Student: The target is the ATP synthase F1 complex delta/epsilon subunit N-terminal domain-containing protein.

Target sequence: MKIQRKNRISMSFEIKIVSKNGLEFESEVDSVTLPAKDGYITVLRSHASLITSLNAGTITARFSGQKEKNIEIMGGFSEIKDNKLTVLID

Starting minibinder: SPMKEFLIASAIRAVEAKIKLKKETDEKKKREALQKVVDLAEDVLKVYKPGAELLSKIIDAMKEQLKKEEIDKKKAVKAVDEFIDFLKEAIKQQ

Predicted complex (target, then binder):
Amino acid sequence: MKIQRKNRISMSFEIKIVSKNGLEFESEVDSVTLPAKDGYITVLRSHASLITSLNAGTITARFSGQKEKNIEIMGGFSEIKDNKLTVLID
Amino acid sequence: SPMKEFLIASAIRAVEAKIKLKKETDEKKKREALQKVVDLAEDVLKVYKPGAELLSKIIDAMKEQLKKEEIDKKKAVKAVDEFIDFLKEAIKQQ
């Protein structure tokens, strides 16, 4: 358990959520679940590069210590590149 | 579609550059942010034909700000917003 926790901390990646109004959320996270076009997907560190449309739904960011943040969106787009996830929302 | 993906990536980069431009007080860094948007817009102009005249005018407005000793941030942000709006409309057409 402690070893898995230390490994999860070392396996974090950056998320940014932006809108026309500016930066809405920015953090290092363990995982993010997105309402992608074809269903919900979970992004971890080292996820392959991907650009996708997002449906209306919930973005769930997960942190160390079993903490979560839920962000409701009406739609948008996401890009996974170079261990960074960027989400553009309406 | 490869065009849709390209336009989405361009929109994300443009919004990121807009955020930097709005927050930045250093003139050199403001110019770098605005120049990045010009470069993105010129890449779009090369491959996306609908609305090319409008996009060219938007690019010219940004370049006008780059010619000044001090960027008028309000005018620069307005031009970047017009580019972002252009991209959002182009994405809808895909």

All structures and binding effects here are computed, not measured, and may be mistaken.

How does R31K affect the thermodynamic favourability of binding?

Tutor: It is predicted to go up, so this variant becomes the incumbent, the design that further mutations build on. Neither arginine nor lysine at binder position 31, in helix 2, keeps a steady contact with the target, so the contacts don't explain the gain.

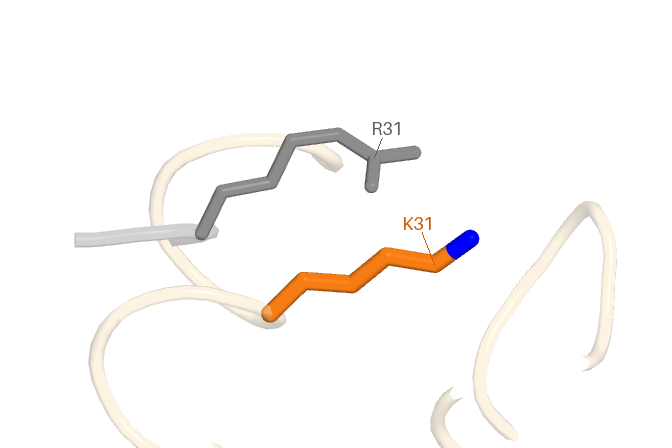
R31K, with the old side chain gray and the new one orange; target residues, blue in close-ups, are too distant to appear. Dashes in these pictures mark polar contacts in a single prediction; only those that persist from model to model count as bonds in the text.

Student: What consequence does I8L have for binding?

Tutor: Predicted binding becomes much weaker. In helix 1, the binder's Ile8 rests against target Ile51 and Phe77, whereas the leucine variant cannot be placed reliably. The two side chains are equal in size, which suggests that this hydrophobic patch is sensitive to where they branch.

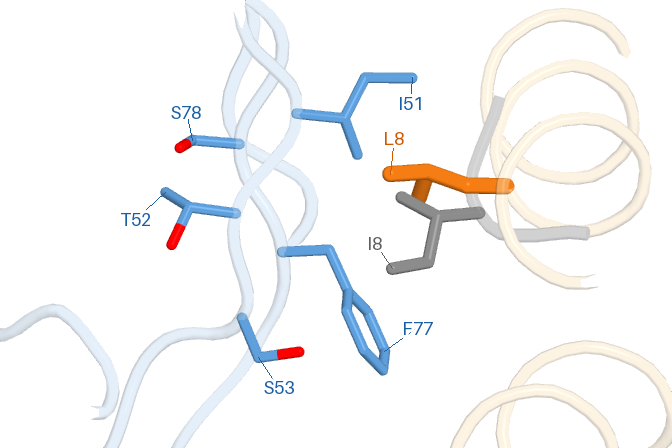
I8L beside target Ile51, Ser53 and Phe77.

Student: Could R13E give the binder a tighter hold?

Tutor: No, a looser hold is expected. The binder's Arg13, in helix 1, forms a salt bridge with target Glu79, while glutamate finds no lasting partner. Reversing the charge probably trades an attraction for a repulsion.

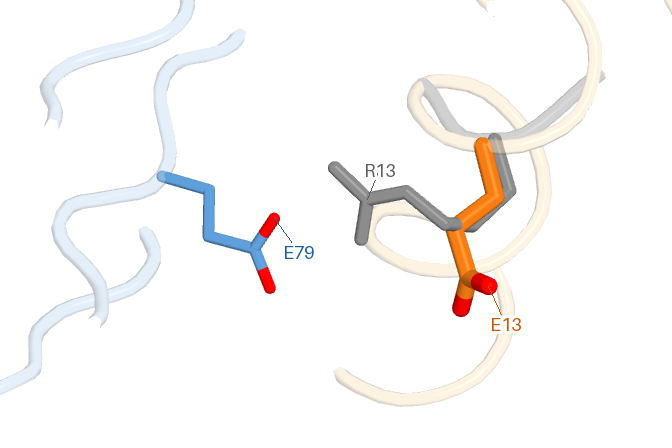
R13E with target Glu79.

Student: What does I8V do to the favourability of binding?

Tutor: It goes down in the prediction. Valine at binder position 8 still meets target Ile51 and Phe77. It branches like isoleucine but is one carbon smaller, so it may preserve the fit while filling the space less completely.

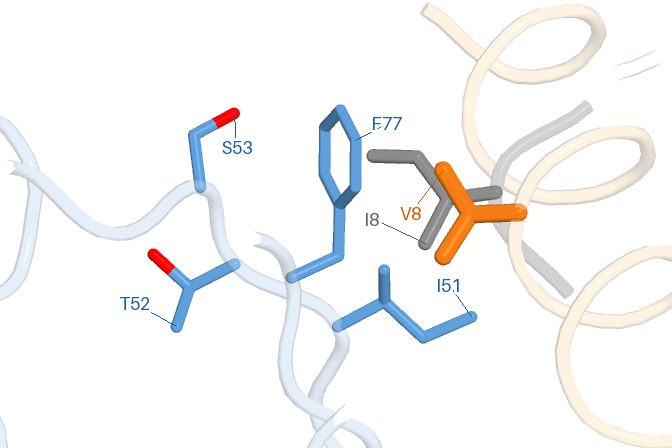
I8V beside target Ile51, Ser53 and Phe77.

Student: What happens to binding with I19P?

Tutor: It is modelled as far weaker. The binder's Ile19 lies against target Val18 and Gly22, and proline keeps neither contact. Proline also lacks the backbone hydrogen that helical hydrogen bonds need, so it may distort helix 1.

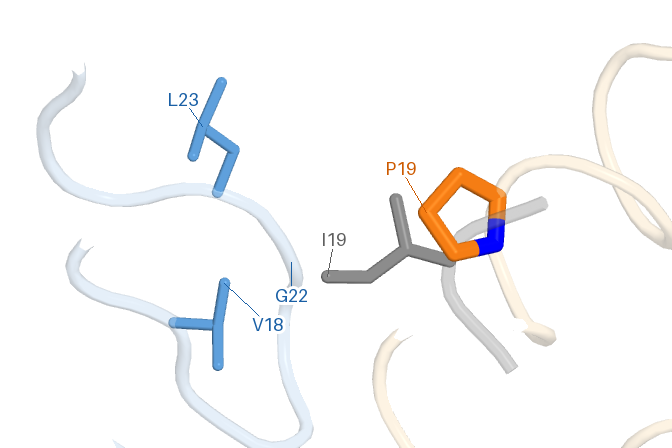
I19P near target Val18, Gly22 and Leu23.

Student: Could K22R tighten the hold?

Tutor: No, the predicted hold stays similar, and the incumbent keeps Lys22. That helix 1 lysine only grazes target Lys20 and Asn21, while arginine donates a hydrogen bond to the Asn21 backbone. The new bond may do little more than replace one with water.

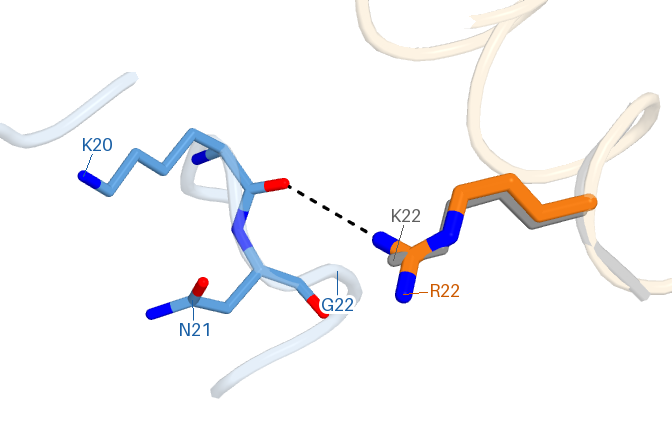
K22R by target Lys20, Asn21 and Gly22.

Student: How do E5W and V15M together affect favourability?

Tutor: It is computed to fall sharply. Both positions lie in helix 1. The binder's Glu5 rests on target Ile51, which tryptophan hardly reaches in this variant. The binder's Val15 meets target Val18 and Leu88, and methionine keeps both while adding Ser19. Two larger side chains may keep the helix from seating well, but this variant cannot show how the loss divides between them.

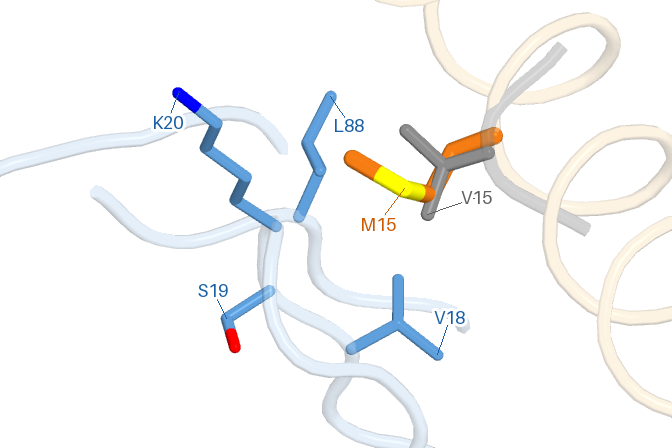
V15M among target Val18, Ser19, Lys20 and Leu88.

Student: What consequence do K18R and K88L have for binding?

Tutor: Predicted binding becomes stronger, and both join R31K in the incumbent. At binder position 18, in helix 1, arginine keeps lysine's hydrogen bond to the backbone of target Lys20 and also lies against that residue. In helix 4, binder Lys88 forms a salt bridge with target Asp90; its replacement only brushes target Phe77 and the target's own Leu88. Elsewhere, binder Ile84 gains contact with target Lys20, and binder Ile12 loses contact with target Glu79. Closer packing around Lys20 may help, but neither mutation can take the credit alone.

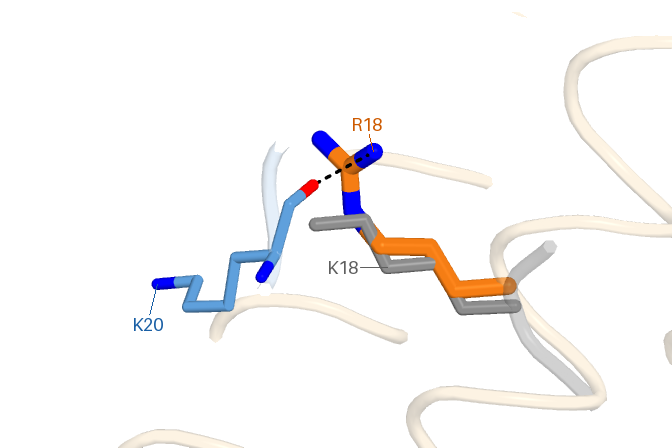
K18R with target Lys20.

Student: Could A11E with D81A give a tighter hold?

Tutor: No, the modelled hold is looser. The binder's Ala11, in helix 1, just skims target Leu88, and glutamate presses against it, bringing a charge close to a hydrophobic side chain. In helix 4, binder Asp81 touches target Lys20, while alanine does not. Binder Ile84 also loses Lys20, although binder Leu88 gains target Phe77. Either a poorly hydrated charge or the thinner contact around Lys20 could be responsible.

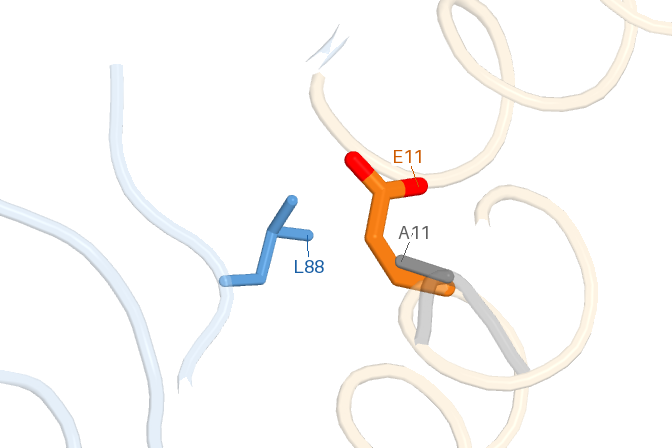
A11E with target Leu88.

Student: How is favourability affected by E5W on its own?

Tutor: It is expected to go down. Here tryptophan at binder position 5 rests on target Ile51, just as glutamate does, so the contacts offer no clear reason. The large ring gains no new partner, and being more hydrophobic is evidently not enough to make it useful here.

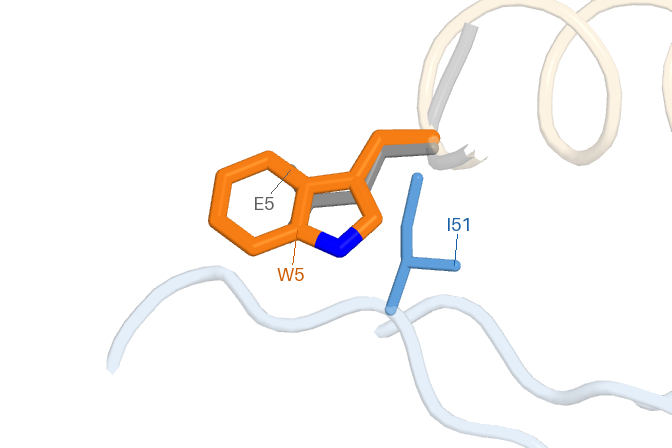
E5W with target Ile51.

Student: What does D81E do to binding?

Tutor: Very little; predicted binding is about unchanged, and the incumbent keeps Asp81. The binder's aspartate touches target Lys20, whereas the longer glutamate makes no persistent contact. That touch may be worth little by itself, or keeping a negative charge in the neighbourhood may be enough.

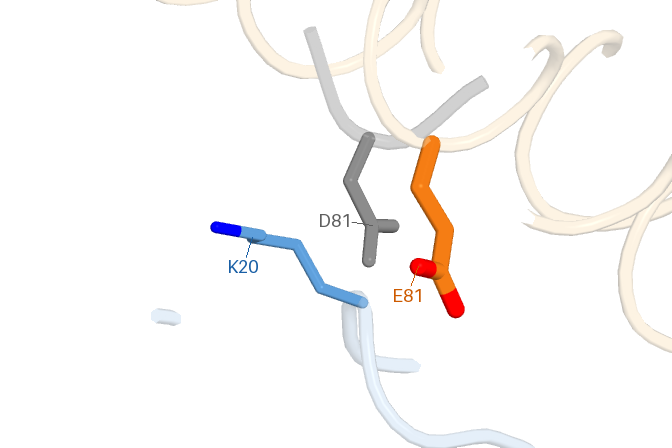
D81E with target Lys20.

Student: Could I8F strengthen the binder's grip?

Tutor: No, a much looser grip is predicted. Phenylalanine at binder position 8 keeps target Ile51 and Phe77 and extends to Ser78, Glu79 and Thr86. Binder Lys4 and Leu88 also gain contact with target Ile51 and Phe77, respectively. Further along helix 1, however, Arg13 loses its salt bridge to target Glu79, and binder Val15 and Ile19 both lose target Val18. The ring seems to act as a wedge, adding local contact while displacing the rest of the helix.

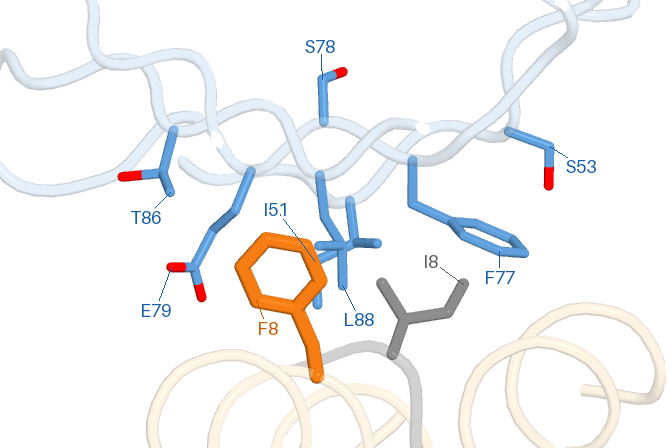
I8F among target Ile51, Phe77, Ser78, Glu79 and Thr86.

Student: How does E16D change the favourability of binding?

Tutor: It drops in the model. In the incumbent, Glu16 of helix 1 makes only glancing contact with target Lys16 and Thr86. Aspartate forms a salt bridge with that lysine, but binder Arg18 no longer lies against target Lys20. That loss, perhaps with aspartate's lower tendency to form a helix, may outweigh the new charge pair.

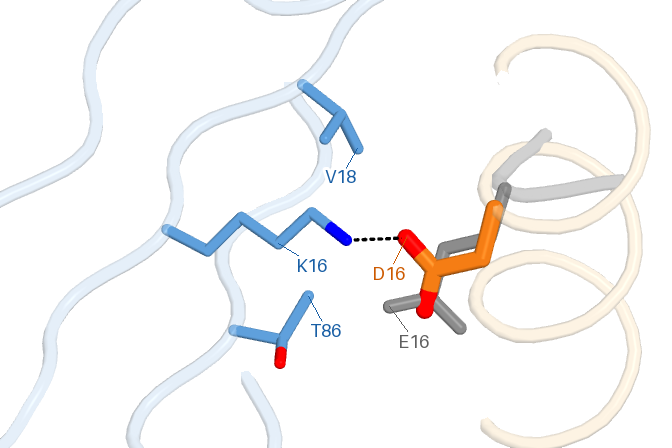
E16D near target Lys16, Val18 and Thr86.

Student: What follows for binding from E16Y with I91V?

Tutor: Computed binding becomes far weaker. Where binder Glu16 grazes target Lys16 and Thr86, tyrosine rests on both and hydrogen bonds to Thr86. In helix 4, valine at binder position 91 keeps isoleucine's contact with target Phe77. These contacts don't account for so large a loss. Valine may cover the ring less fully, and glutamate's charge may be missed, but the two effects cannot be separated here.

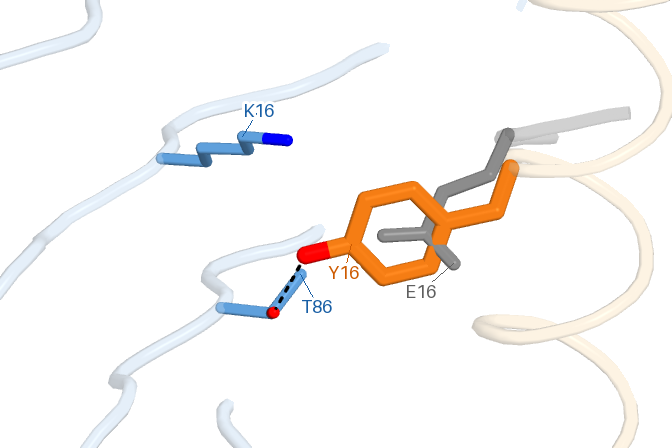
E16Y with target Lys16 and Thr86.

Student: Could E16F give a tighter hold?

Tutor: No, the hold is predicted to loosen. Phenylalanine at binder position 16 lies against target Lys16, Val18 and Thr86, a broader contact than glutamate makes. It also puts a nonpolar ring beside charged and polar groups, which may hinder their hydration. Since aspartate fares worse too, the position may prefer glutamate's combination of length and charge.

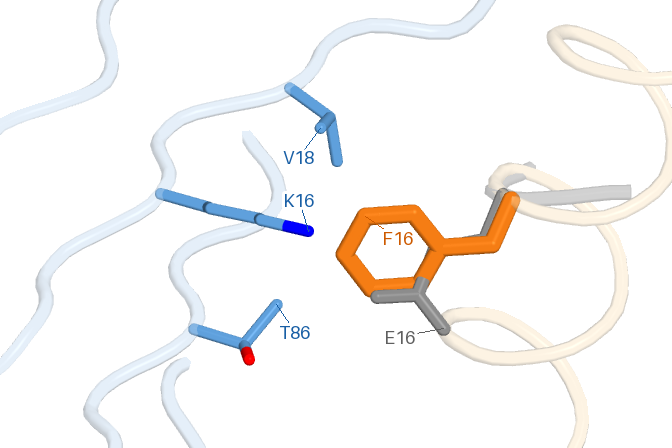
E16F near target Lys16, Val18 and Thr86.

Student: How do I12M and E16I affect favourability?

Tutor: It goes down, according to the prediction. The binder's Ile12, in helix 1, sits on target Thr86 and Leu88, and methionine spreads further to Phe77, Ser78 and Glu79. Isoleucine at binder position 16 rests against target Lys16, while binder Arg18 loses its packing on target Lys20. Holding a flexible methionine still may be costly, as may losing the glutamate, but neither mutation is tested alone.

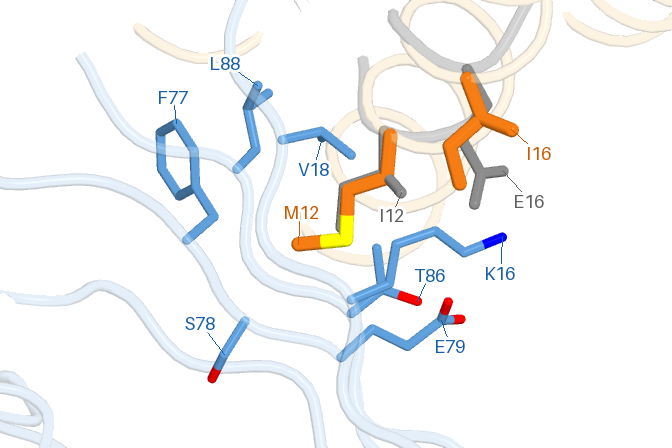
I12M and E16I by target Lys16, Phe77, Glu79, Thr86 and Leu88.

Student: What consequence does R18F have for binding?

Tutor: Binding is predicted to become stronger, and this variant is the new incumbent. Phenylalanine at binder position 18 gives up arginine's hydrogen bond to the backbone of target Lys20 but still lies against that residue. Binder Lys22 now bonds to that backbone instead, binder Asp81 forms a salt bridge with Lys20, and binder Ile12 regains target Glu79. A lysine has a hydrocarbon stem and a charged tip, so the ring plausibly suits the stem while its neighbours satisfy the polar groups. Removing a positive charge beside the lysine may help too.

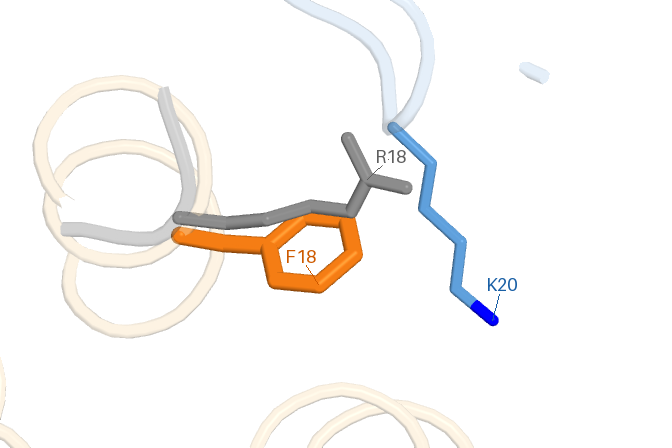
R18F with target Lys20.

Student: Could I19S tighten the hold on the target?

Tutor: No, a looser hold is expected. The binder's Ile19 covers target Val18 and Gly22, whereas serine only brushes target Ser19 and Gly22. Serine and proline both lose Val18, which suggests that hydrophobic packing matters here, apart from any distortion of the helix by proline.

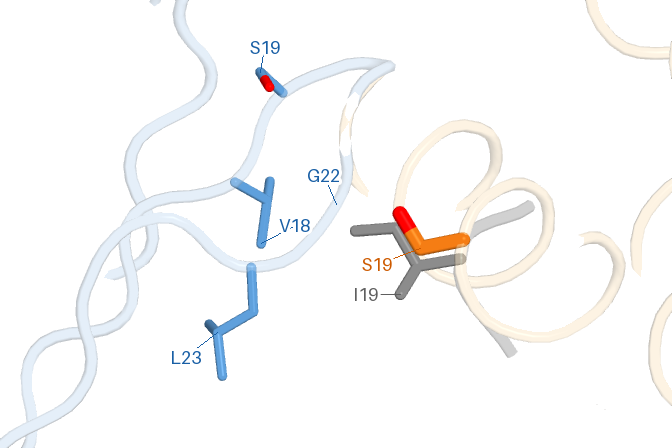
I19S near target Val18, Ser19, Gly22 and Leu23.

Student: Which design comes out best overall?

Tutor: The variant carrying R31K, K88L and phenylalanine at position 18, reached through K18R and then R18F. Its predicted binding is far better than the starting design's, and its interface is modelled with confidence.

Final sequence: SPMKEFLIASAIRAVEAFIKLKKETDEKKKKEALQKVVDLAEDVLKVYKPGAELLSKIIDAMKEQLKKEEIDKKKAVKAVDEFIDFLLEAIKQQ

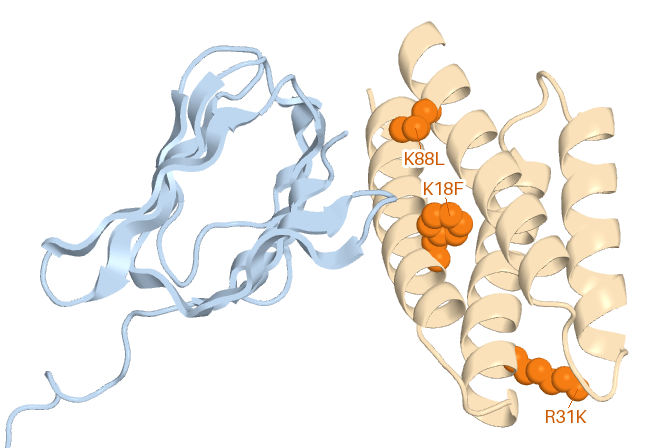
The final complex, with the target pale blue, the binder pale orange and the side chains that differ from the start as orange spheres.

Student: What does this target want from a binder?

Tutor: The predictions favour a helix that lays a row of closely fitting, branched hydrophobic side chains across the target's strands. Binder Ile8 sits on target Ile51 and Phe77, binder Ile12 on target Glu79, Thr86 and Leu88, binder Val15 on target Val18, Ser19 and Leu88, and binder Ile19 on target Val18 and Gly22. From helix 4, Ile91 adds cover for target Phe77.

They also favour a positive binder Arg13 opposite target Glu79, and a set of partners around the target's loop residue Lys20: binder Phe18 and Ile84 for packing, Asp81 and Asp85 for its charge, and Lys22 for its backbone. Glutamate remains the best of the residues tried at binder positions 5 and 16.

They disfavour changing the size or branching of binder Ile8, reversing the charge at 13, putting proline or serine at 19, and placing aromatic rings at 5 or 16. Extra contacts alone are a poor guide to predicted binding, especially when they come at the expense of contacts elsewhere along the helix.